Scientist: The target is the SMC-Scp complex subunit ScpB from Terriglobia.

Target sequence: MKLSLPALETLAVIAYKQPITAPEIMEIRGVQGAGVLKTLVERRLIATAGRKAVIGKPILYKTTREFLVQFGLRDLAELPTLKEFQELARFDTEPAAVEPEPAPAPVATEDPAETPAPAVQDPPVEFET

Starting minibinder: RRYRAALRRMSEDMGVDFSDIDEEEDEEAIEFLIRFYRRAQRLPPRRRRAAYVLLGEEYLRWRQAR

Modelled complex:
Amino acid sequence: MKLSLPALETLAVIAYKQPITAPEIMEIRGVQGAGVLKTLVERRLIATAGRKAVIGKPILYKTTREFLVQFGLRDLAELPTLKEFQELARFDTEPAAVEPEPAPAPVATEDPAETPAPAVQDPPVEFET
Amino acid sequence: RRYRAALRRMSEDMGVDFSDIDEEEDEEAIEFLIRFYRRAQRLPPRRRRAAYVLLGEEYLRWRQAR
């Protein structure tokens, strides 16, 4: 079962900001997304979570247990943060302890290391630490 | 065409359909996806699925920043 990128965007917004309404999702995504919400509900990845106490009483959405199962999570607290994921990539490409003298401005790297080895690779010993 | 095989592999591994991008030949988006995919592949297999949720958030932030 595959999600489109717009559906995955919407699912992520809900996962990290739930409970949240469709207008709020639309503000965050900058695009219309009613069909995407319908798809996510049909696949049982999200469900309604009541209504927000504001004018219009829009429906609130949340993720479901099926969402947790599909993404291998025991609960929502296991969702990785963007910061954690970006920090892992920095440690891989720019060892954090290297004192980034060569780049006073941080380099956003494309990881050059697709492949020292196409085979299974353990991280090399981090010599400096 | 140049990226078709990479997109197909990423699509199957991540469970995400990238056909909207492939049809538009948006090279910057494809390169972003490849960078994300490579970064995710550095995680242990059990953590990769959870990281794929972040693709949605990272892609959103990336496309709004460009």
């Amino acid at each position: 079962m595959k999600l489109s990128l717009p559906a995955l965007e919407t699912l992520a917004v809900i996962a990290y900001k739930q409970p949240i309404t469709a207008p709020e999702i639309m503000e965050i995504r900058g695009v219309q997304g009613a069909g995407v919400l319908k798809t996510l509900v049909e696949r049982r990845l999200i469900a309604t979570a009541g209504r927000k106490a504001v004018i219009g009483k829009p429906i609130l959405y949340k993720t479901t247990r099926e969402f947790l199962v599909q993404f291998g999570l025991r609960d929502l607290a296991e969702l990785p943060t963007l910061k954690e994921f970006q920090e892992l990539a920095r440690f891989d490409t720019e060892p954090a302890a290297v004192e980034p003298e060569p780049a006073p401005a941080p380099v956003a790297t494309e990881d050059p290391a697709e492949t020292p080895a196409p085979a299974v690779q353990d991280p090399p010993v981090e010599f400096e630490t | 065409r140049r990226y078709r095989a990479a997109l197909r592999r990423m699509s199957e591994d991540m469970g995400v359909d990238f056909s909207d991008i492939d049809e538009e030949e948006d090279e910057e988006a494809i390169e972003f996806l490849i960078r994300f995919y490579r970064r995710a592949q550095r995680l242990p297999p059990r953590r990769r699925r959870a990281a794929y949720v972040l693709l949605g958030e990272e892609y959103l932030r990336w496309r709004q920043a460009r």

All structures and binding outcomes here are computed, not measured.

In the first step, does mutating the binder's aspartate 17 to glutamate improve binding?

Colleague: No, it's predicted to be roughly neutral. This loop residue makes a backbone-to-backbone hydrogen bond with the target's Leu3, which either side chain allows. The longer glutamate also rests against the target's Lys2, to no evident benefit.

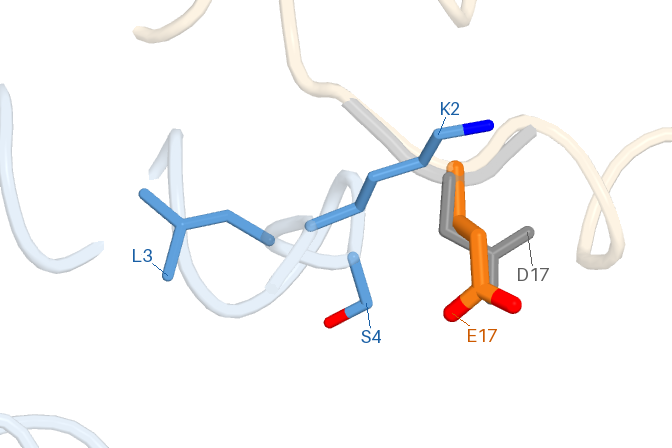
Aspartate 17 to glutamate near target Lys2, Leu3 and Ser4, with the old side chain gray, the new one orange and target residues blue. These views use one predicted model apiece and draw its polar contacts as dashes; the text follows the consensus of the predictions, so the two can differ.

Scientist: Would you label alanine 40 to valine, in the binder's second helix, beneficial, detrimental or neutral?

Colleague: Neutral, by prediction. Both residues pack against the target's Phe85, so a little extra bulk seems to fit without adding anything. We keep alanine.

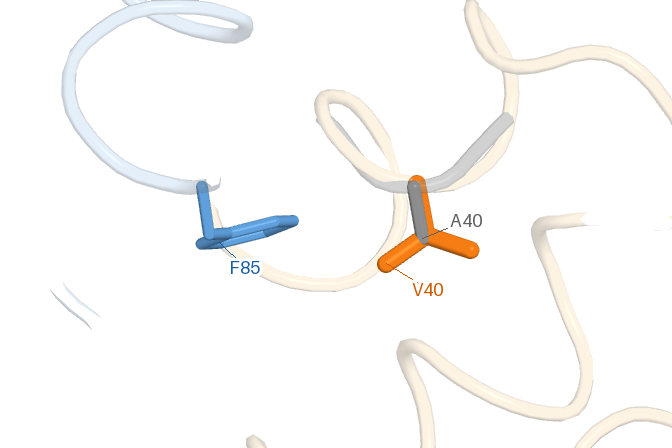
Alanine 40 to valine beside target Phe85.

Scientist: What is the expected outcome of arginine 63 to tyrosine, in the binder's third helix?

Colleague: Probably unchanged binding. The arginine forms a salt bridge with the target's Glu9 and a hydrogen bond to its Arg29 backbone, whereas tyrosine finds no lasting contact. Binder Ala50 and Leu54 also lose contacts. Removing a positive charge from beside target Arg29 may offset these losses.

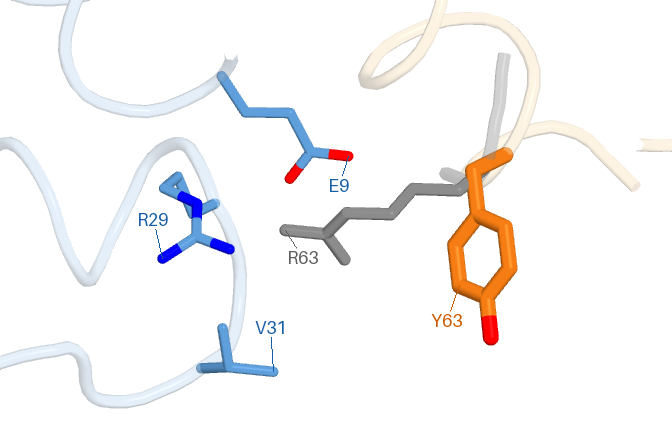
Arginine 63 to tyrosine with target Glu9, Arg29 and Val31.

Scientist: True or false: a binder with phenylalanine 36 to leucine and tyrosine 52 to methionine would outperform the current lead.

Colleague: False, it's predicted to underperform. Leu36, in the second helix, still meets target Phe85, and Met52, in the third, packs against target Leu8 and Phe71, where tyrosine only grazed Leu8. Binder Arg39 and Arg42 gain contacts too. But binder Leu43 and Ala51 leave Phe85, and binder Ala50 loses its backbone hydrogen bond to Phe71. That rearrangement may be the cost, and either mutation could cause it.

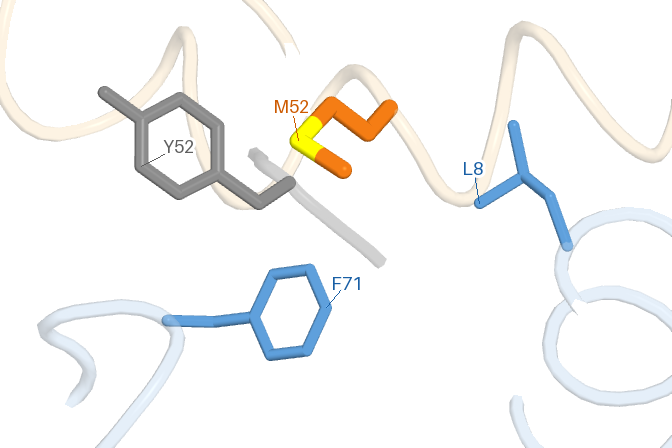
Tyrosine 52 to methionine with target Leu8 and Phe71.

Scientist: Does glycine 15 to aspartate, in the binder's first loop, compromise binding?

Colleague: No, it's a predicted improvement, and it becomes the current lead. The backbone hydrogen bond to target Leu3 remains, and the new side chain lies against target Lys2. An acid beside a lysine is plausibly favorable, although no salt bridge appears.

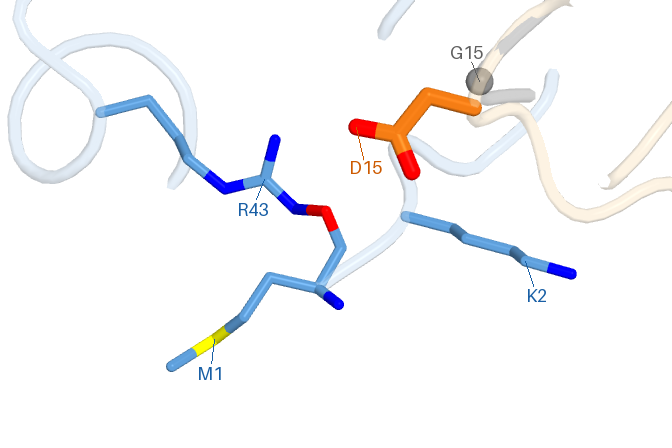
Glycine 15 to aspartate near target Met1, Lys2 and Arg43, with the old binder overlaid on the new pose.

Scientist: What does leucine 60 to glutamine, in the binder's third helix, do?

Colleague: It leaves predicted binding unchanged. Glutamine keeps leucine's packing against target Glu9 and Arg29, and also touches target Ile28 and hydrogen-bonds to its backbone. Meanwhile, binder Gln64 loses its own bond to Ile28 and binder Arg63 stops packing against Glu9. It looks like an even trade, and leucine stays.

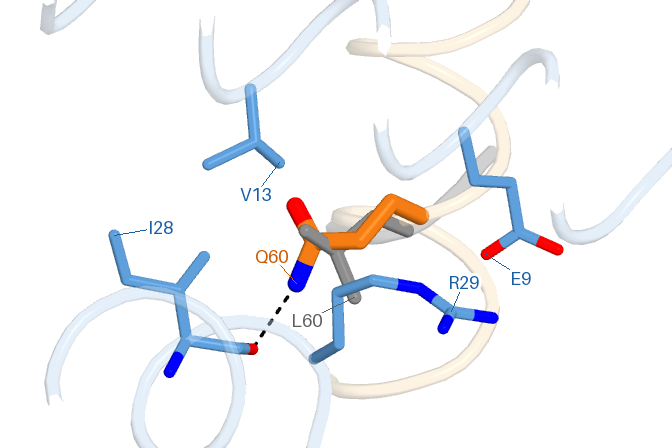
Leucine 60 to glutamine among target Glu9, Val13, Ile28 and Arg29.

Scientist: Does leucine 54 to phenylalanine, in the same helix, improve binding?

Colleague: No, predicted binding gets worse. Leucine nestles among the target's Pro80, Thr81, Leu82 and Phe85. Phenylalanine touches all of these plus target Tyr16, but binder Ala40 loses contact with Phe85. The ring may be too bulky for the surrounding packing.

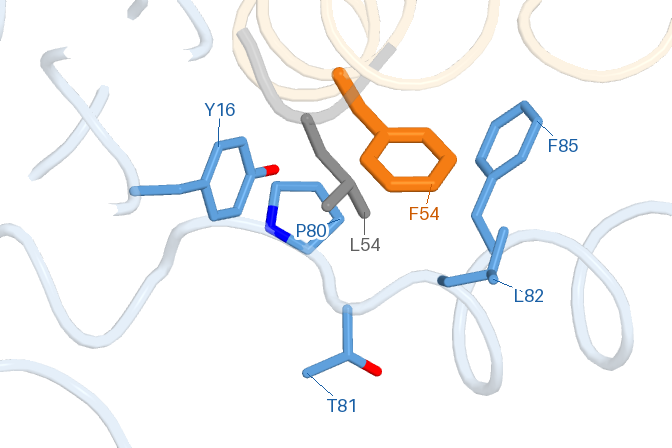
Leucine 54 to phenylalanine among target Tyr16, Pro80, Thr81, Leu82 and Phe85.

Scientist: Which label fits glutamate 12 to tryptophan together with valine 53 to glutamate?

Colleague: Strongly detrimental, in the prediction. Position 12, in the binder's first helix, only brushes target Lys2 either way. Val53, in the third, sits against the target's hydrophobic Ala12, Phe67, Phe71 and Leu79. Glutamate there loses Ala12 and hydrogen-bonds to target Tyr16. The binder shifts, and its Asp15 loses the bond to target Leu3. Burying a charge is the likely problem, though this pair can't establish that.

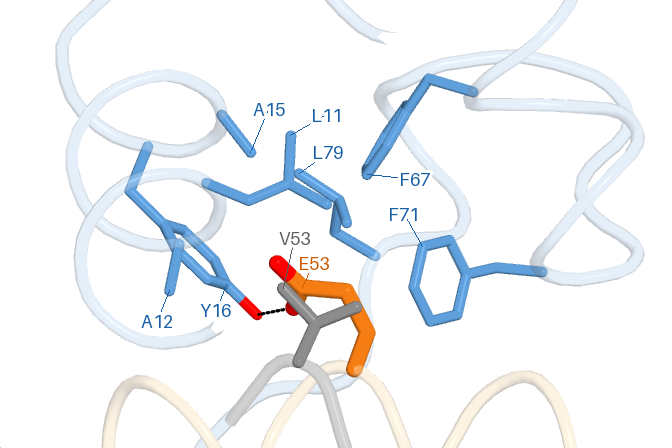
Valine 53 to glutamate among target Leu11, Ala12, Ala15, Tyr16, Phe67, Phe71 and Leu79.

Scientist: What should we expect from arginine 39 to methionine with glutamine 64 to arginine?

Colleague: Probably improved binding, and both are carried forward. In the binder's second helix, Arg39 touched target Phe85 and Thr93, while methionine lies against Phe85 and Ala89, a good chemical match for that nonpolar surface. In the third helix, Gln64 hydrogen-bonded to the backbone of target Ile28 and Arg29; arginine bonds to that of Glu27 and Ile28 and packs against Arg29. Either mutation could supply the gain.

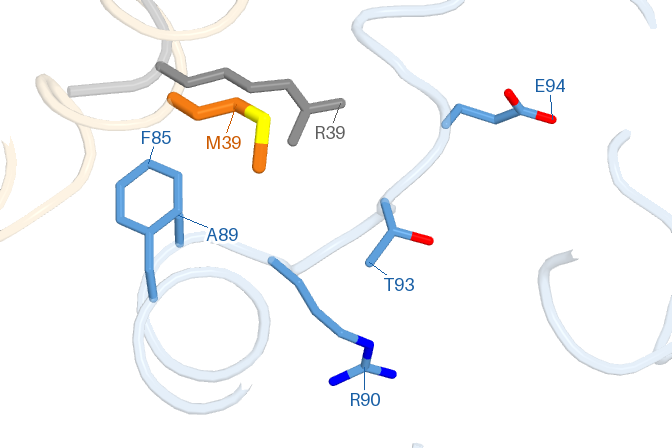
Arginine 39 to methionine near target Phe85, Ala89, Arg90, Thr93 and Glu94.

Scientist: True or false: isoleucine 21 to leucine with glutamate 57 to arginine would beat the current lead.

Colleague: True, it's predicted to bind better, and it takes over as the lead. Binder loop residue 21 still packs against target Leu5, and third-helix residue 57 against target Tyr16, while binder Asp17 loses a backbone bond to Leu5. Arginine can interact well with an aromatic ring, but the contacts don't explain the gain or assign the credit.

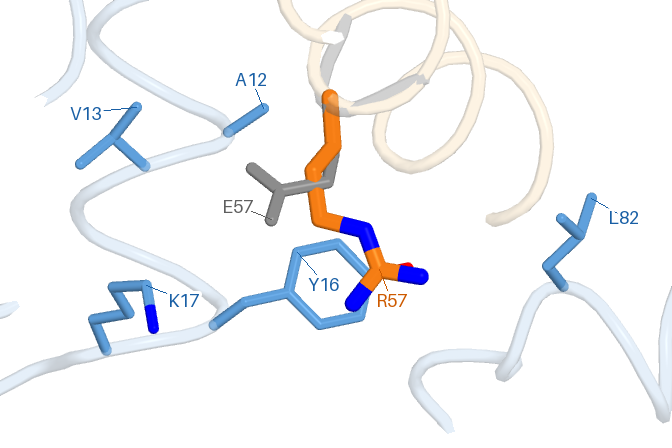
Glutamate 57 to arginine near target Ala12, Val13, Tyr16, Lys17 and Leu82.

Scientist: Does returning the binder's aspartate 15 to glycine compromise binding?

Colleague: No, it's predicted to match the current lead. The contact with target Lys2 goes, and the backbone bond to target Leu3 stays. Aspartate is retained, but its earlier advantage apparently doesn't hold in every background.

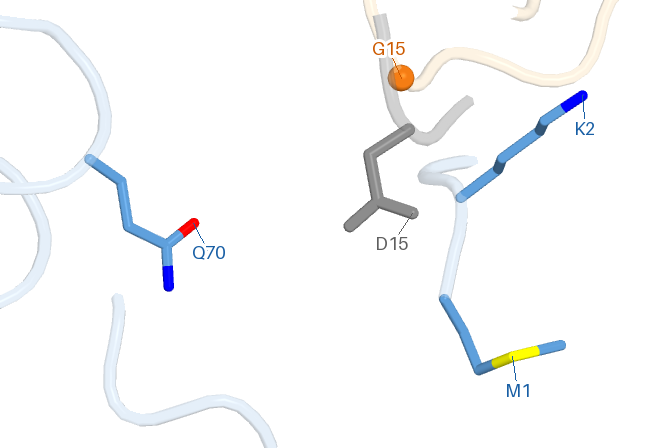
Aspartate 15 to glycine with target Met1, Lys2 and Gln70.

Scientist: What happens with leucine 43 to asparagine and leucine 54 to asparagine?

Colleague: Predicted binding is severely impaired. In the loop before the binder's third helix, Leu43 covered target Phe85 and Leu88, but asparagine only skims Leu88. Binder Asn54 keeps target Pro80 and hydrogen-bonds to Tyr16, yet gives up Thr81, Leu82 and Phe85. Binder Ala40 and Ala51 also leave Phe85, and Ala50 loses its backbone bond. Together, the small polar side chains seem unable to hold this hydrophobic patch.

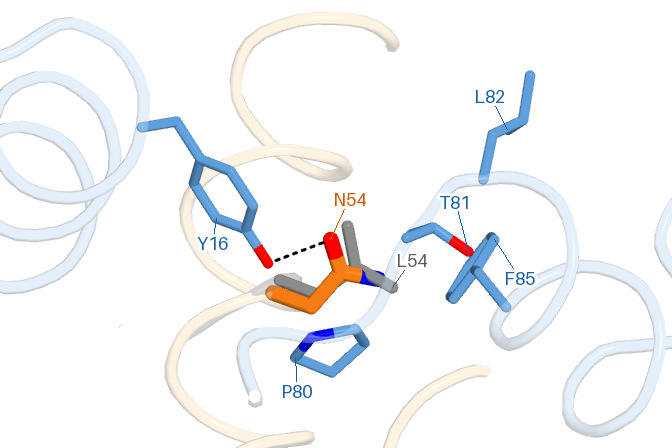
Leucine 54 to asparagine among target Tyr16, Pro80, Thr81, Leu82 and Phe85.

Scientist: Do methionine 14 to leucine and arginine 57 to leucine improve binding?

Colleague: No, they're predicted to weaken it. Binder residue 14 loses its faint touch on target Leu8, which binder Val16 now contacts. Binder Leu57 keeps target Tyr16 and adds Val13. The extra packing doesn't explain a decline; arginine may suit position 57 better, or Met14 may support the binder's fold.

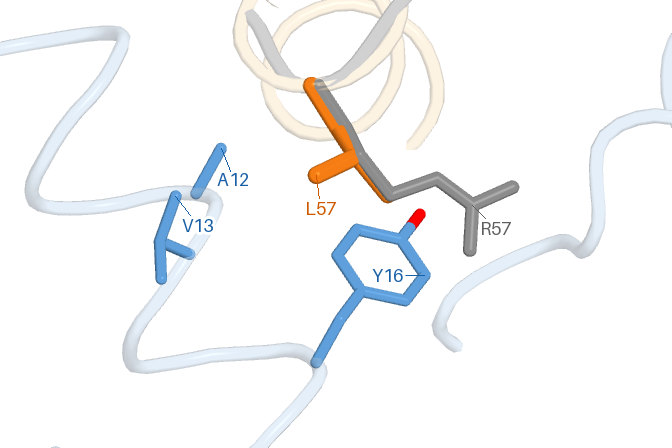
Arginine 57 to leucine near target Ala12, Val13 and Tyr16, with the old binder overlaid on the new pose.

Scientist: How would you label aspartate 15 to tryptophan plus tyrosine 59 to asparagine?

Colleague: Detrimental, as modelled. Binder Trp15 keeps aspartate's contacts and adds packing and a hydrogen bond with target Met1. In the binder's third helix, Tyr59 lay against target Leu5 and Glu9; asparagine still touches Leu5 but meets Glu9 through a hydrogen bond. Losing the ring's broad surface may outweigh the new bonds, though neither mutation is tested alone.

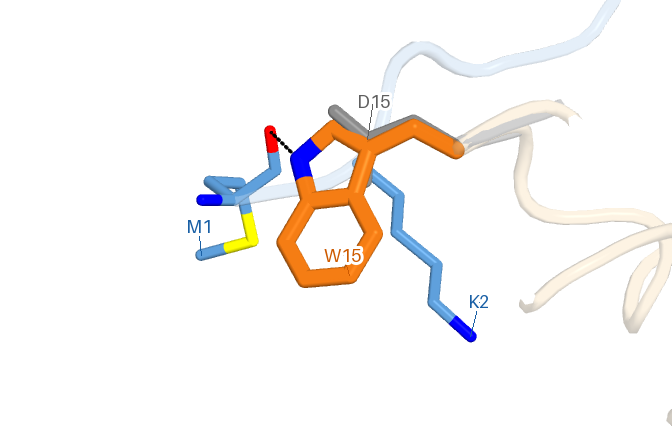
Aspartate 15 to tryptophan beside target Met1 and Lys2, with the old binder overlaid on the new pose.

Scientist: What is the expected outcome of the binder's glutamate 12 to leucine?

Colleague: Probably no change. Both side chains hardly reach target Lys2, although binder Ser11 and Asp17 gain contacts with it. This tolerance fits the suspicion that Glu53, more than Trp12, caused the earlier drop.

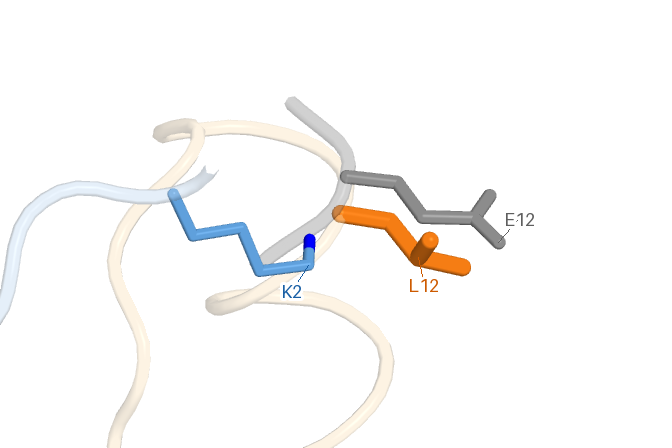
Glutamate 12 to leucine near target Lys2.

Scientist: True or false: arginine 46 to tyrosine, early in the binder's third helix, would outperform the current lead.

Colleague: False, the two are predicted to tie. The salt bridge to target Glu78 gives way to a glancing contact with target Gly72, and binder Leu33 picks up target Leu5. That salt bridge appears dispensable, perhaps because water competes for it.

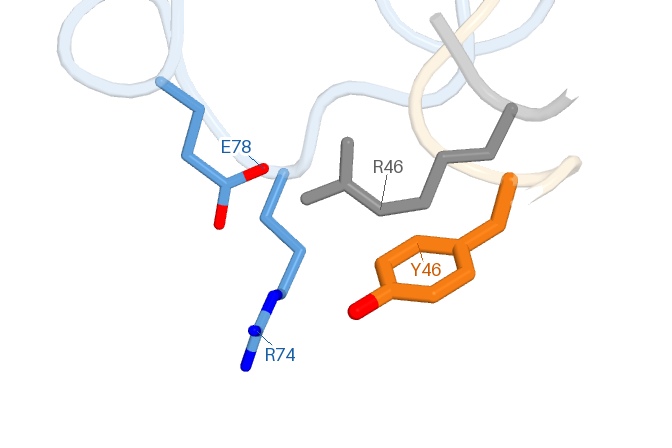
Arginine 46 to tyrosine near target Arg74 and Glu78.

Scientist: Does glutamate 58 to leucine with arginine 63 to lysine compromise binding?

Colleague: Yes, heavily, according to the prediction, which no longer places the binder reliably. In the lead's third helix, Glu58 packs against target Leu82, and Arg63 engages target Glu9 and Arg29. Since tyrosine was tolerated at 63 earlier, suspicion leans toward Leu58, but there are no trustworthy new contacts to explain it.

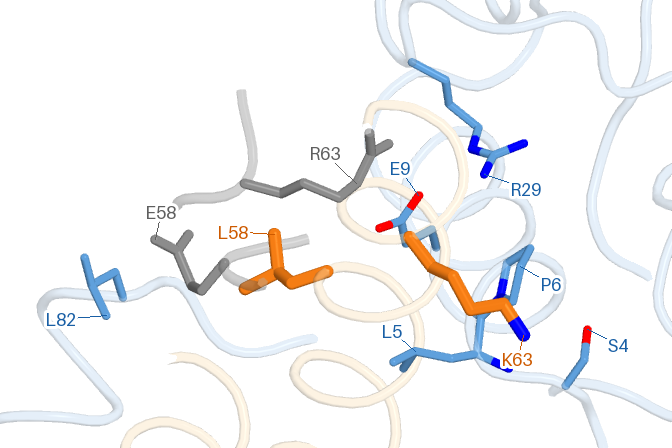
Glutamate 58 to leucine and arginine 63 to lysine, overlaid on the earlier pose with target Ser4, Leu5, Pro6, Glu9, Arg29 and Leu82.

Scientist: What do methionine 39 to phenylalanine and arginine 47 to tyrosine do?

Colleague: They sharply impair predicted binding, and the binder moves. Its Met39 lay along target Phe85, Gln86 and Ala89, whereas phenylalanine just grazes Tyr16. Third-helix residue 47 loses its marginal contact with target Leu88. Binder Ala40 and Ala51 leave Phe85, and Ala50 loses its backbone bond. A rigid ring may not fit where flexible methionine does, though Tyr47 could contribute.

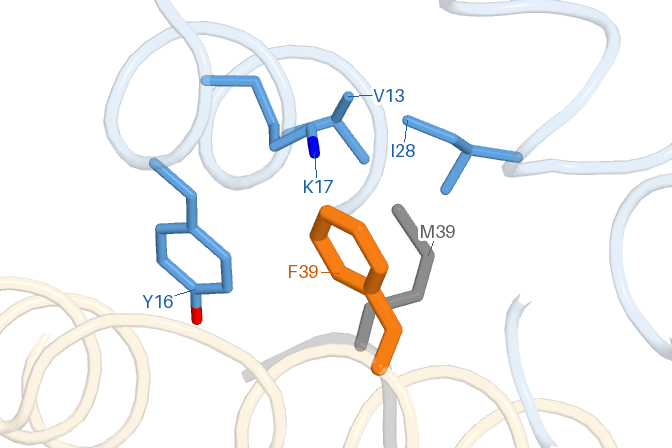
Methionine 39 to phenylalanine with target Val13, Tyr16, Lys17 and Ile28, the old binder overlaid on the new pose.

Scientist: Does alanine 40 to tyrosine with leucine 43 to tryptophan improve binding?

Colleague: No, predicted binding is far worse. Binder Trp43 keeps target Phe85 and Leu88 and adds Pro80 and Glu84, but Tyr40 scarcely meets Phe85, which alanine packed against. Despite some gains elsewhere, binder Asp15 loses target Lys2 and Leu3, and binder Ala50 loses target Leu73. Two large rings may crowd the patch and disturb distant contacts.

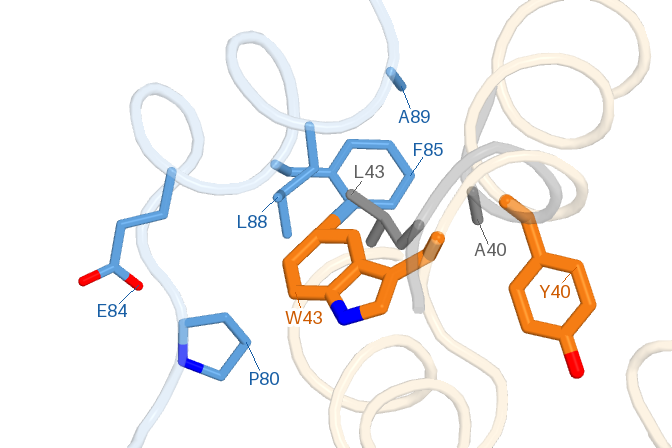
Leucine 43 to tryptophan and alanine 40 to tyrosine near target Pro80, Glu84, Phe85, Leu88 and Ala89.

Scientist: Which design is best overall?

Colleague: The one combining glycine 15 to aspartate, isoleucine 21 to leucine, arginine 39 to methionine, glutamate 57 to arginine and glutamine 64 to arginine. It is predicted to bind far better than the start, with a confidently modelled interface.

Final sequence: RRYRAALRRMSEDMDVDFSDLDEEEDEEAIEFLIRFYRMAQRLPPRRRRAAYVLLGREYLRWRRAR

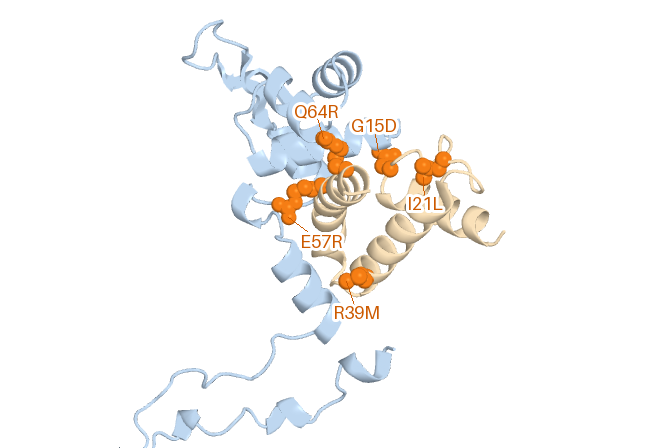
The final complex, with the target pale blue, the binder pale orange and side chains that differ from the start as orange spheres.

Scientist: So what does this target want from a binder?

Colleague: The predictions favor snug hydrophobic packing, much of it from the binder's third helix. Binder Val53 fits against target Ala12, Phe67, Phe71 and Leu79, and binder Leu54 between target Tyr16 and Phe85. Binder Phe36, Met39, Leu43 and Ala51 also surround Phe85, with alanine or valine at 40.

Backbone hydrogen bonds tie binder Ala50 to target Phe71 and binder residues 15 and 17 to target Leu3. Binder Phe18, Leu21 and Tyr59 supply nonpolar surface for target Leu5. The favored design also has arginine at 57 against target Tyr16, arginine at 64 reaching the target backbone at Ile28, and glutamate at 58. Binder positions 12, 17, 46, 60 and 63 each tolerate a substitution.

The predictions argue against charged or small polar side chains in the hydrophobic center, and against larger rings around target Phe85, though most of that evidence comes from paired mutations. Extra contacts alone are a poor guide, especially when they displace the packing already there.